Designing a minibinder against precorrin-4 C(11)-methyltransferase

The target is bacterial precorrin-4 C(11)-methyltransferase: MKKIYLVGAGPGDPELLTLKAKRLLEEADLIVYAGSLIPEEMLRETKAQKVDSAKLSLPEIVDILAQGAEEGKLVVRLHSGDPSLYGAIAEEMEELAARGVACEVVPGVSSFLAGAAALGCELTYPEVSQTVILTRAAGRTPVPEKEDLERLASHQATMVLFLSASLIEKAVEKLLRGGYPPETPAACVYRVGWPEQKIIRTTLKRLALEVKEAGIKKQALIFVGKALSPPQKKRSKLYDPSFSHAHRRAKKRGAPAQ

The starting design is a 91-residue minibinder: DRLDRYLRGLSPEEQRLVRAAMEYAREHGKLYAAYRLGRDLVREALREGKVPRKGLIKLFRAFLYALKEYMERTGLRDEEEEERREREEEV

Modelled complex:
Amino acid sequence: MKKIYLVGAGPGDPELLTLKAKRLLEEADLIVYAGSLIPEEMLRETKAQKVDSAKLSLPEIVDILAQGAEEGKLVVRLHSGDPSLYGAIAEEMEELAARGVACEVVPGVSSFLAGAAALGCELTYPEVSQTVILTRAAGRTPVPEKEDLERLASHQATMVLFLSASLIEKAVEKLLRGGYPPETPAACVYRVGWPEQKIIRTTLKRLALEVKEAGIKKQALIFVGKALSPPQKKRSKLYDPSFSHAHRRAKKRGAPAQ
Amino acid sequence: DRLDRYLRGLSPEEQRLVRAAMEYAREHGKLYAAYRLGRDLVREALREGKVPRKGLIKLFRAFLYALKEYMERTGLRDEEEEERREREEEV
């Protein structure tokens, strides 16, 4: 059966490759990757033929992948982060299936998880946000009306914006109109896992100015929400000594008669 | 002439499918849309038993080169595919 692998490369750091991704990269005969999104260091030790897809059309990318599979090669289509988030893999898989080529998807560490680690924050935080919204600003690619940033902002949840650095002024405007306070913690993480990584920690009202002053227009994630700088007095009930499965038991242990 | 080489390796029905996609490209000036039409025609021909499953990769390669040669000869741009590439670069 003709098959290729759609592999998540994780963010920029090769040490964040999954074991399976690392093995497939080492064993591959052909790797097709988006050069602007995959550091060359990540591919330095592979024996594979490497093809940068940045200047290729979808039919050209699929032709190269399918030909490699027809020749019995171990073929890797490499996506940054995880293939399921803004990777356009459905179109590639459909085109390959039309040619009788099957795909196996290998997950990767999404850049938003690496971004949270770089910020040192918990995206879900008790009594602050139990929801993480992963979304994008509308640009040349539209978004569904119900997913407009102004509507999503009404939840004041932790939000991560993909593909939105070049649209930061419009994005911030919509988030403010949607109900986030201007002082809401915000951050921009540029090229997480790359040597050029930059982190901006600020407030929502200042975010657009600081992102533009840093010259950041792509390859950056935007984080918004109180969970980025949580109130110190709120903590998880999981670690509260008075919290237990049986409320009566906890009171016996810790409460004086009163 | 590169196209002629690829067409020679195809059956008469396969050549007809490639020519249909080229006719669409000529009428509309869109490579990616013409390629999608060709894909849909192949899917239907497979369902009807008019083309074999073996050799599909070669057939799609002929589609690709036929449409690219047409764009090069006419100077037509494929704005739809340019927008698609820009979208991928933003990821």

Every structure and every effect on binding described here comes from computation, not experiment.

1. What happens with Y35K, F60M, L64I and E81D together? The binder's Tyr35 touches the target's Pro59 and Arg99, Phe60 lies against Ala98 and Arg99, Leu64 covers Pro59, Glu60 and Asp63, and Glu81 hydrogen-bonds to the Leu58 backbone. The variant scores far below the start, with no reliable binding position. Losing two aromatic rings may remove important packing, but no change is tested alone.

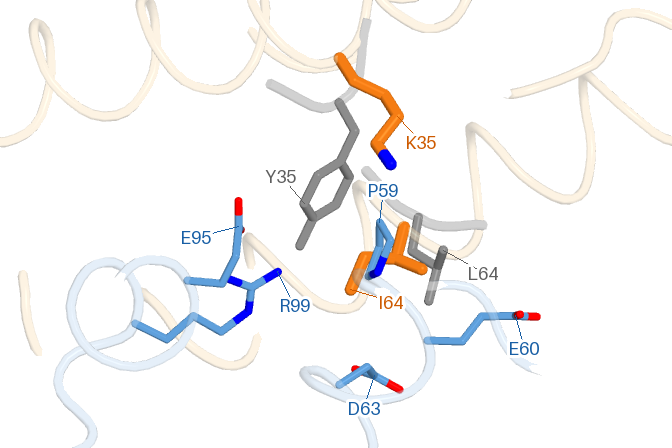
L64I and Y35K, laid onto the earlier pose near the target's Pro59, Glu60, Asp63 and Arg99, with old side chains gray, new ones orange and target residues blue. Throughout, dashed lines are the polar contacts of just the one model drawn; the description keeps to bonds found in a majority of the models.

2. How do R43N, L64I, E83N and R84I fare? Leu64 changes as before, while the binder's Arg43 forms a salt bridge with the target's Glu94, Glu83 touches Arg140, and Arg84 rests on Leu58. The predicted loss is large, and again the binder cannot be placed with confidence. Removing three charged side chains may weaken its match to a highly charged surface.

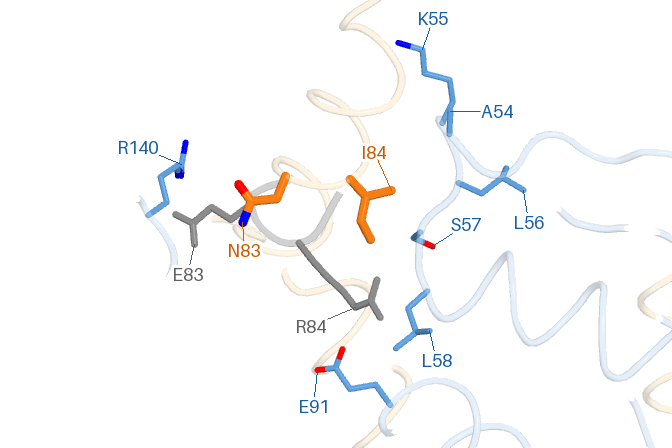
R84I and E83N, laid onto the earlier pose near the target's Ser57, Leu58 and Arg140.

3. What about F60M, L64F, R84Q and V91Y? The first three alter contacts with the target's Ala98 and Arg99, its Pro59, Glu60 and Asp63, and its Leu58, respectively; the binder's terminal Val91 only grazes Leu37, Ser80, Tyr86 and Leu163. Predicted affinity is far lower, and no dependable pose emerges. All three variants so far replace Leu64, which makes it a suspect without proving anything.

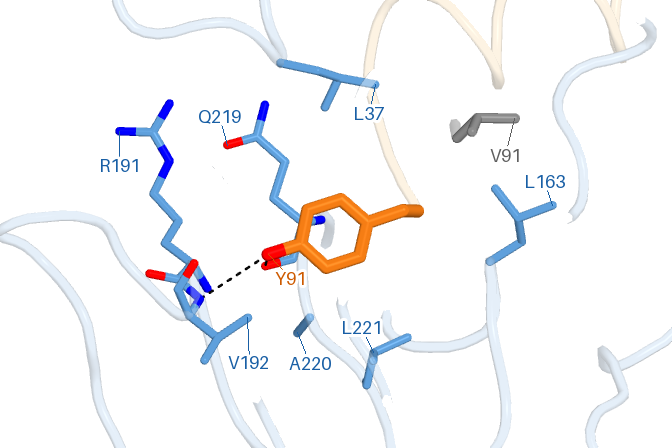
V91Y with the target's Leu37, Leu163 and Gln219.

4. Where do Y32R, L37Y, L59I and V91K lead? The binder's Tyr32 lies on the target's Leu58 and Pro59, Val91 makes only glancing contact, and the binder's Leu37 and Leu59 make no steady contact. The result is a predicted gain, and this becomes the best design so far. Arg32 keeps the packing and adds a salt bridge to the target's Glu91, which now pairs with the binder's Arg36 as well, in place of Arg87. Lys91 settles against the target's Leu37, Tyr86 and Leu163. Both new side chains offer long hydrocarbon stems for packing, though the credit cannot be divided.

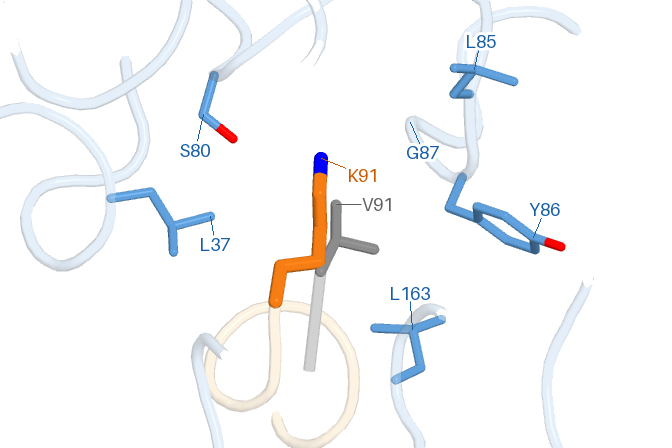
V91K with the target's Leu37, Ser80, Tyr86 and Leu163.

5. What do G38L and E90Q do? The binder's Gly38, in helix 3, has no steady target contact, and Glu90 makes a backbone-to-backbone hydrogen bond with the target's Gln219. This variant scores far above the best design so far, and both changes are carried forward. Gln90 rests against the target's Leu163 and Lys91 bonds to the Tyr86 backbone, although the binder's Tyr35 loses touch with Glu95 and Arg99. Leu38 stays off the interface. Replacing glycine may steady the helix, and a neutral amide may suit a greasy neighbor better than an acid does.

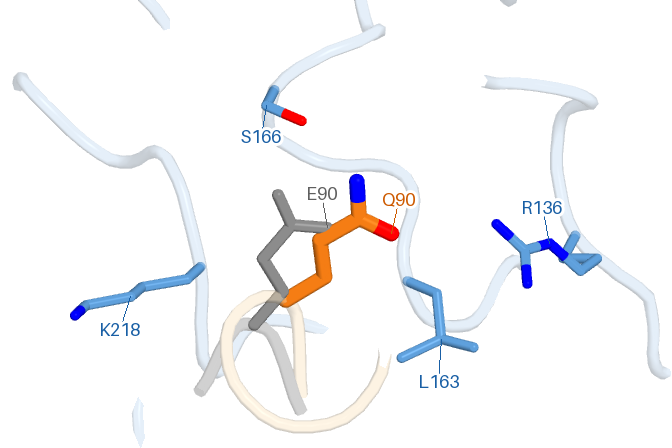
E90Q with the target's Arg136, Leu163, Ser166 and Lys218.

6. What follows from R32H and R61A? The binder's Arg32 spans the target's Leu58, Pro59 and Glu91, while Arg61 pairs with Asp63 and hydrogen-bonds to Gln67. A large predicted loss follows, and the binder adopts a different pose. His32 now meets the target's Leu56, Ser57 and Glu60, and Ala61 meets Gln49. The arginines probably helped fix the orientation through their salt bridges.

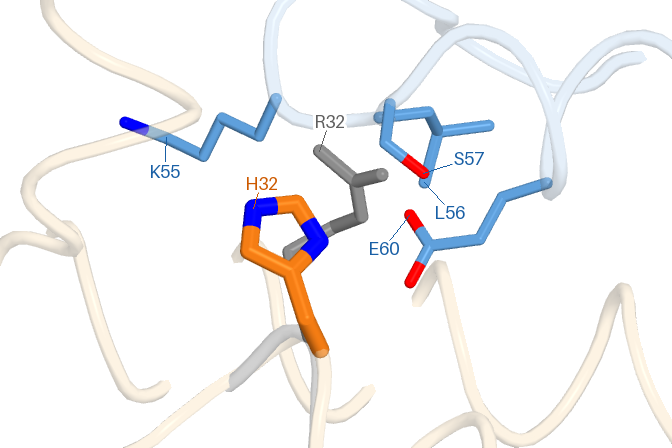
R32H, with the old binder laid onto the new pose, near the target's Leu56, Ser57 and Glu60.

7. How does the design respond to E86Y and K91Q? The binder's Glu86 forms a salt bridge with the target's Arg140; Lys91 touches Leu37 and Leu163 and bonds to the backbones of Tyr86 and Gln219. Predicted affinity is essentially unchanged, and the variant is not kept. Gln91 preserves the lysine's contacts, suggesting that reach matters more than charge there. Tyr86 still leans on the target's Arg140, while the binder's Glu83 takes over the salt bridge, perhaps compensating.

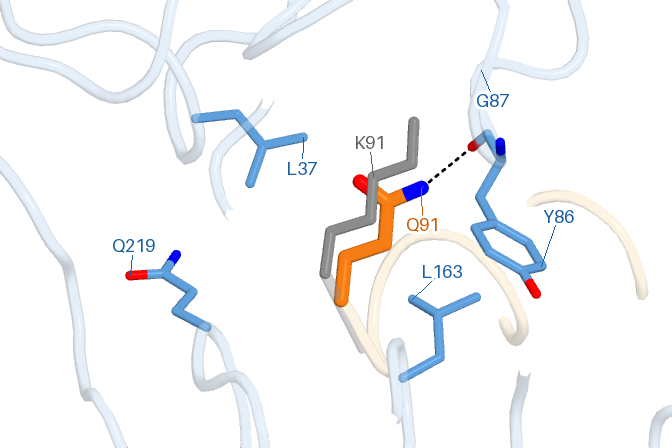
K91Q with the target's Leu37, Tyr86, Leu163 and Gln219.

8. And K50S, L64F, E88D and K91V? The binder's Lys50 has no steady contact, Leu64 covers the target's Pro59, Glu60 and Asp63, Glu88 brushes Ala34, Leu37 and Gly87, and Lys91 sits as just described. Predicted affinity falls steeply. Phe64 loses Asp63, and the binder's nearby Lys68 packs less closely on Glu60. Val91 contacts the target's Leu163 and Gln219 but gives up Leu37 and Tyr86. A bulky ring at 64 and a short side chain at 91 are both plausible causes.

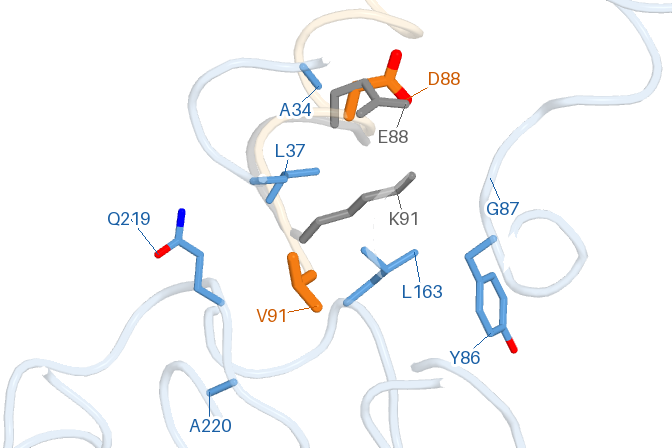
K91V and E88D with the target's Ala34, Leu37, Tyr86, Leu163 and Gln219.

9. What comes of E81I, E83A, E88N and Q90M? The binder's Glu81 touches the target's Ser57 and bonds to the Leu58 backbone, Glu83 has no steady partner, Glu88 makes light contact, and Gln90 rests on Leu163. The variant scores far below the best design so far. Ile81 still touches Ser57, but its side chain cannot hydrogen-bond. Met90 only skims the surface, and Lys91 loses its bond to the target's Gln219. Helix 5 probably relies on polar groups to hold it in place.

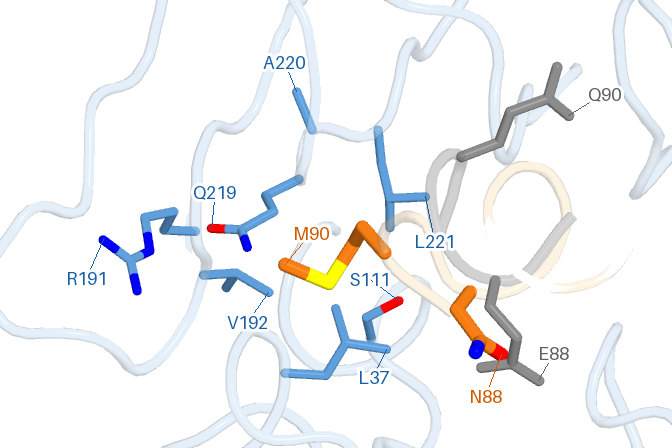
Q90M and E88N, with the old binder laid onto the new pose, near the target's Leu37, Gln219 and Ala220.

10. What is the effect of R32E, R39L, L56M and F60Y? The binder's Arg32 pairs with the target's Glu91, Arg39 pairs with Glu94 and Glu95, and Leu56 and Phe60 both press on Arg99. There is a large predicted loss, with no trustworthy pose. The likeliest reason is electrostatic: a row of target glutamates loses two positive partners and faces an acid instead.

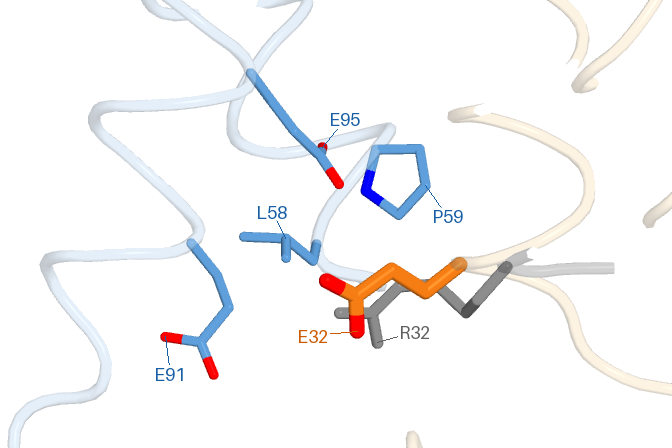
R32E with the target's Leu58, Pro59, Glu91 and Glu95.

11. What do the charge-preserving changes R61K and E89D bring? The binder's Arg61 engages the target's Asp63 and Gln67, while Glu89 hardly reaches Lys218. Predicted affinity is lower. Asp89 gains a salt bridge to Lys218, and Lys61 keeps the one to Asp63 but loses Gln67; Arg32 also slips off the target's Pro59. Arginine's broad guanidinium group may serve two partners in a way lysine cannot.

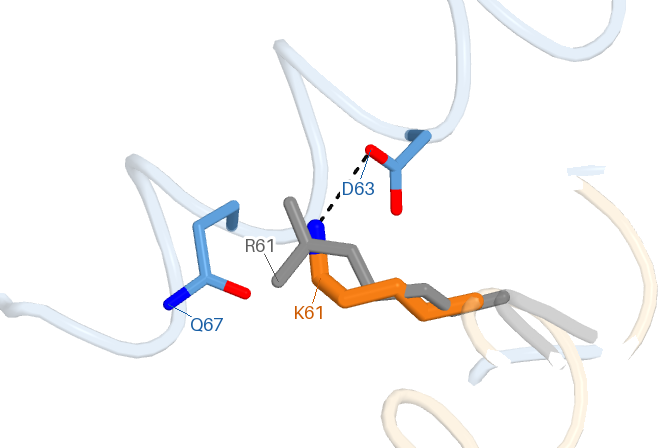
R61K with the target's Asp63 and Gln67.

12. How about R36Y and E86D? The binder's Arg36 forms a salt bridge with the target's Glu91, and Glu86 both pairs with and lies along Arg140. The predicted loss is large. Tyr36 offers Glu91 only a neutral hydrogen bond, the shorter Asp86 keeps its salt bridge without the packing, and Arg32 again leaves Pro59. Since position 86 accepted tyrosine in variant 7, the lost charge at 36 is the likelier cause.

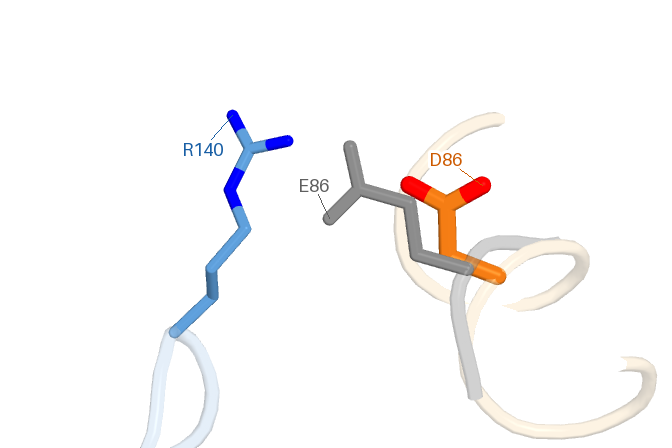
E86D with the target's Arg140.

13. Where do F63L and E81D leave the design? The binder's Phe63 has no steady target contact, and Glu81 touches the target's Ser57 and bonds to the Leu58 backbone. Predicted affinity is higher, making this the best design so far. Asp81 keeps both interactions, and Leu63 remains off the interface. The binder's Glu88 gains a salt bridge to the target's Arg77, while Lys91 trades its backbone bonds for packing on Tyr86. A subtle reseating of helix 5 may be responsible. E81D also appeared in variant 1, so a change cannot be judged apart from its companions.

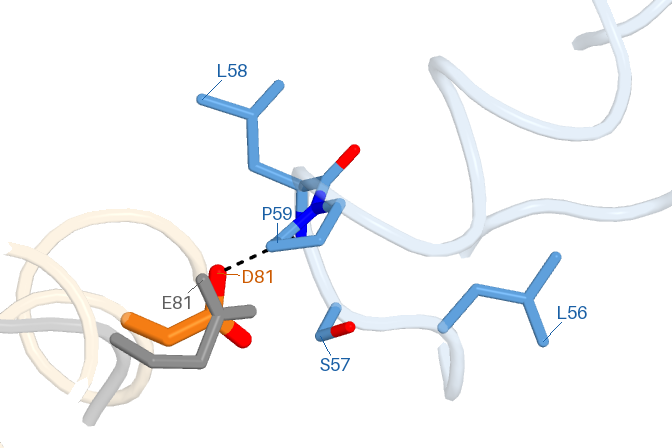
E81D with the target's Leu56, Ser57, Leu58 and Pro59.

14. What happens with L56D and E89A? The binder's Leu56 lies against the target's Arg99, and Glu89 only brushes Lys218 and Gln219. The variant scores far lower, and its placement is uncertain. An aspartate near an arginine can look attractive, but leucine probably supplies hydrophobic packing that a short acid cannot, and it also favors a helix more strongly.

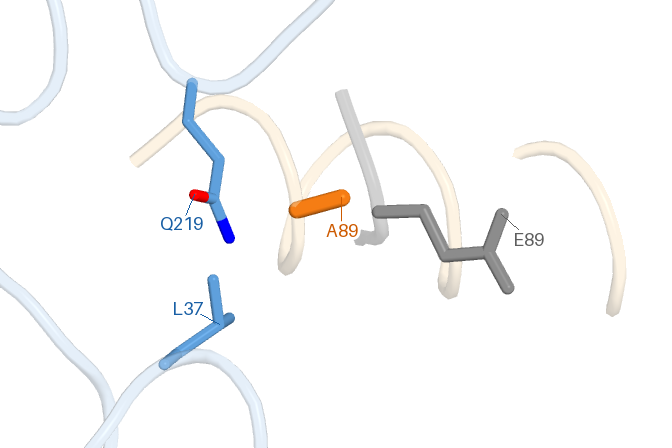
E89A with the target's Leu37 and Gln219.

15. How do Y35L and R84Y compare? The binder's Tyr35 rests on the target's Pro59; Arg84 touches Leu58 and bonds to the Leu56 backbone, but sits near the like-charged Arg77. The outcome is a large predicted loss. Leu35 keeps Pro59, and Tyr84 reaches the target's Leu58, Ile61 and Ala88 and hydrogen-bonds to Arg77 and Glu92. Yet the Leu56 bond disappears, as do the salt bridges from the binder's Arg39 to Glu95 and Glu88 to Arg77. New local contacts may come at the expense of the wider fit.

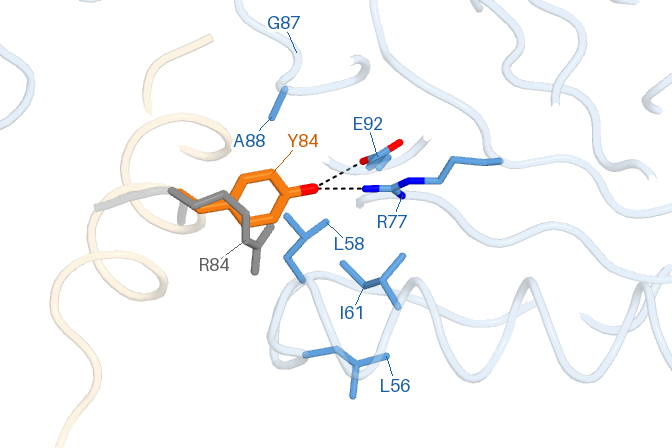
R84Y with the target's Leu58, Ile61, Arg77, Ala88 and Glu92.

16. What results from L64I and E83K? The binder's Leu64 covers the target's Pro59, Glu60 and Asp63, and Glu83 now pairs with Arg140. Predicted affinity is much lower. Ile64 keeps the same neighbors, whereas Lys83 puts a positive charge against Arg140, and Lys91 leaves the target's Tyr86. Charge reversal is the evident explanation, though isoleucine's branched shape could also strain the helix.

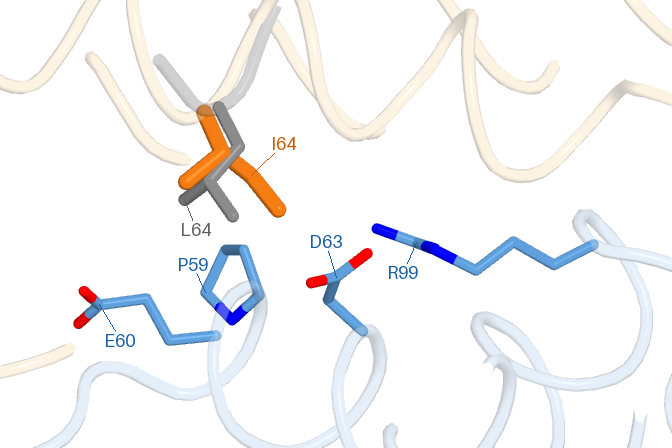
L64I with the target's Pro59, Glu60, Asp63 and Arg99.

17. What about R39S, K68E, D81T and E82Q? The binder's Arg39 pairs with the target's Glu94 and Glu95, Lys68 pairs with Glu60, Asp81 bonds to the Leu58 backbone, and Glu82 grazes Arg140. The variant scores far below the best design so far. Ser39 loses the salt bridges, Glu68 faces another acid, Thr81 loses the backbone bond, and Gln82 has no steady contact. Poorer charge matching probably explains much of the drop.

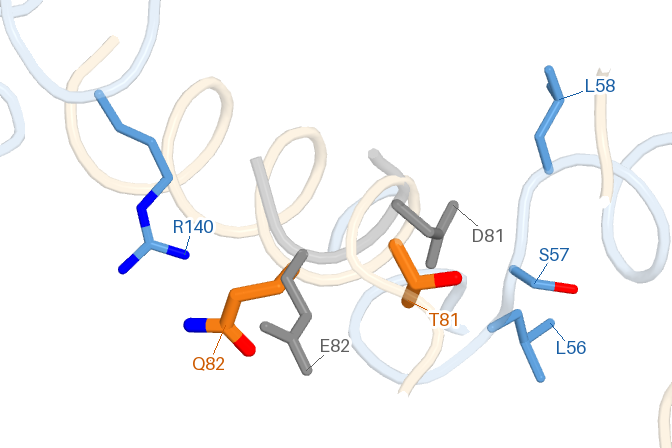
D81T and E82Q with the target's Ser57, Leu58 and Arg140.

The best design overall is variant 13, which carries Y32R, L37Y, G38L, L59I, F63L, E81D, E90Q and V91K, has a confidently modelled interface, and scores far above the start: DRLDRYLRGLSPEEQRLVRAAMEYAREHGKLRAAYRYLRDLVREALREGKVPRKGLIKIFRALLYALKEYMERTGLRDEEDEERREREEQK

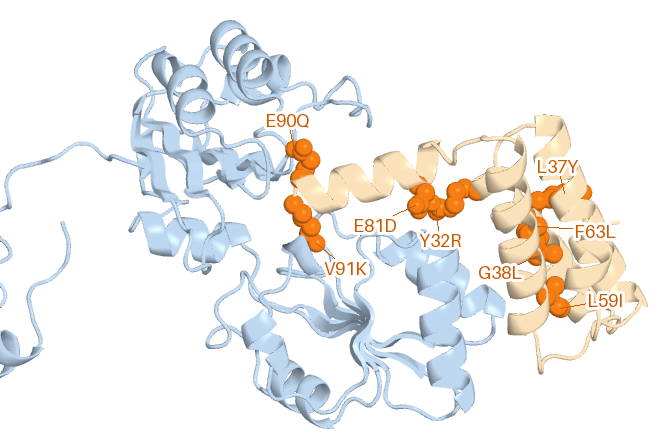
The final complex, with the target pale blue, the binder pale orange and side chains that differ from the start as orange spheres.

What, then, does this target want? Because changes always came in groups, each preference is an inference. The predictions favor positive side chains on binder helices 3 and 4: arginines at 32, 36 and 39 for the target's Glu91, Glu94 and Glu95, arginine at 61 for Asp63 and Gln67, and lysine at 68 for Glu60. Among these they favor hydrophobic packing, with the binder's Tyr35 and Leu64 on the target's Pro59, Leu56 and Phe60 on Arg99, and Ile57 on Ala66 and Glu70.

On helix 5 they favor acids: Asp81 at the target's Leu58 backbone, Glu83 and Glu86 at Arg140, and Glu88 at Arg77. The binder's Arg84 and Arg87 add hydrogen bonds to the target's Leu56 backbone and Thr141. At the tip, neutral Gln90 meets the target's Leu163, Ser166 and Gln219, and a long side chain at 91, lysine or perhaps glutamine, reaches Leu37, Tyr86 and Leu163. Binder positions away from the interface, such as 38 and 63, may help indirectly.

The predictions argue against removing the arginines, placing like charges face to face, putting an acid at 56, or giving up the hydrogen bond at 81. Every variant that replaced Tyr35, Phe60, Leu64 or Arg84 also scored far lower, so these are best left as they are.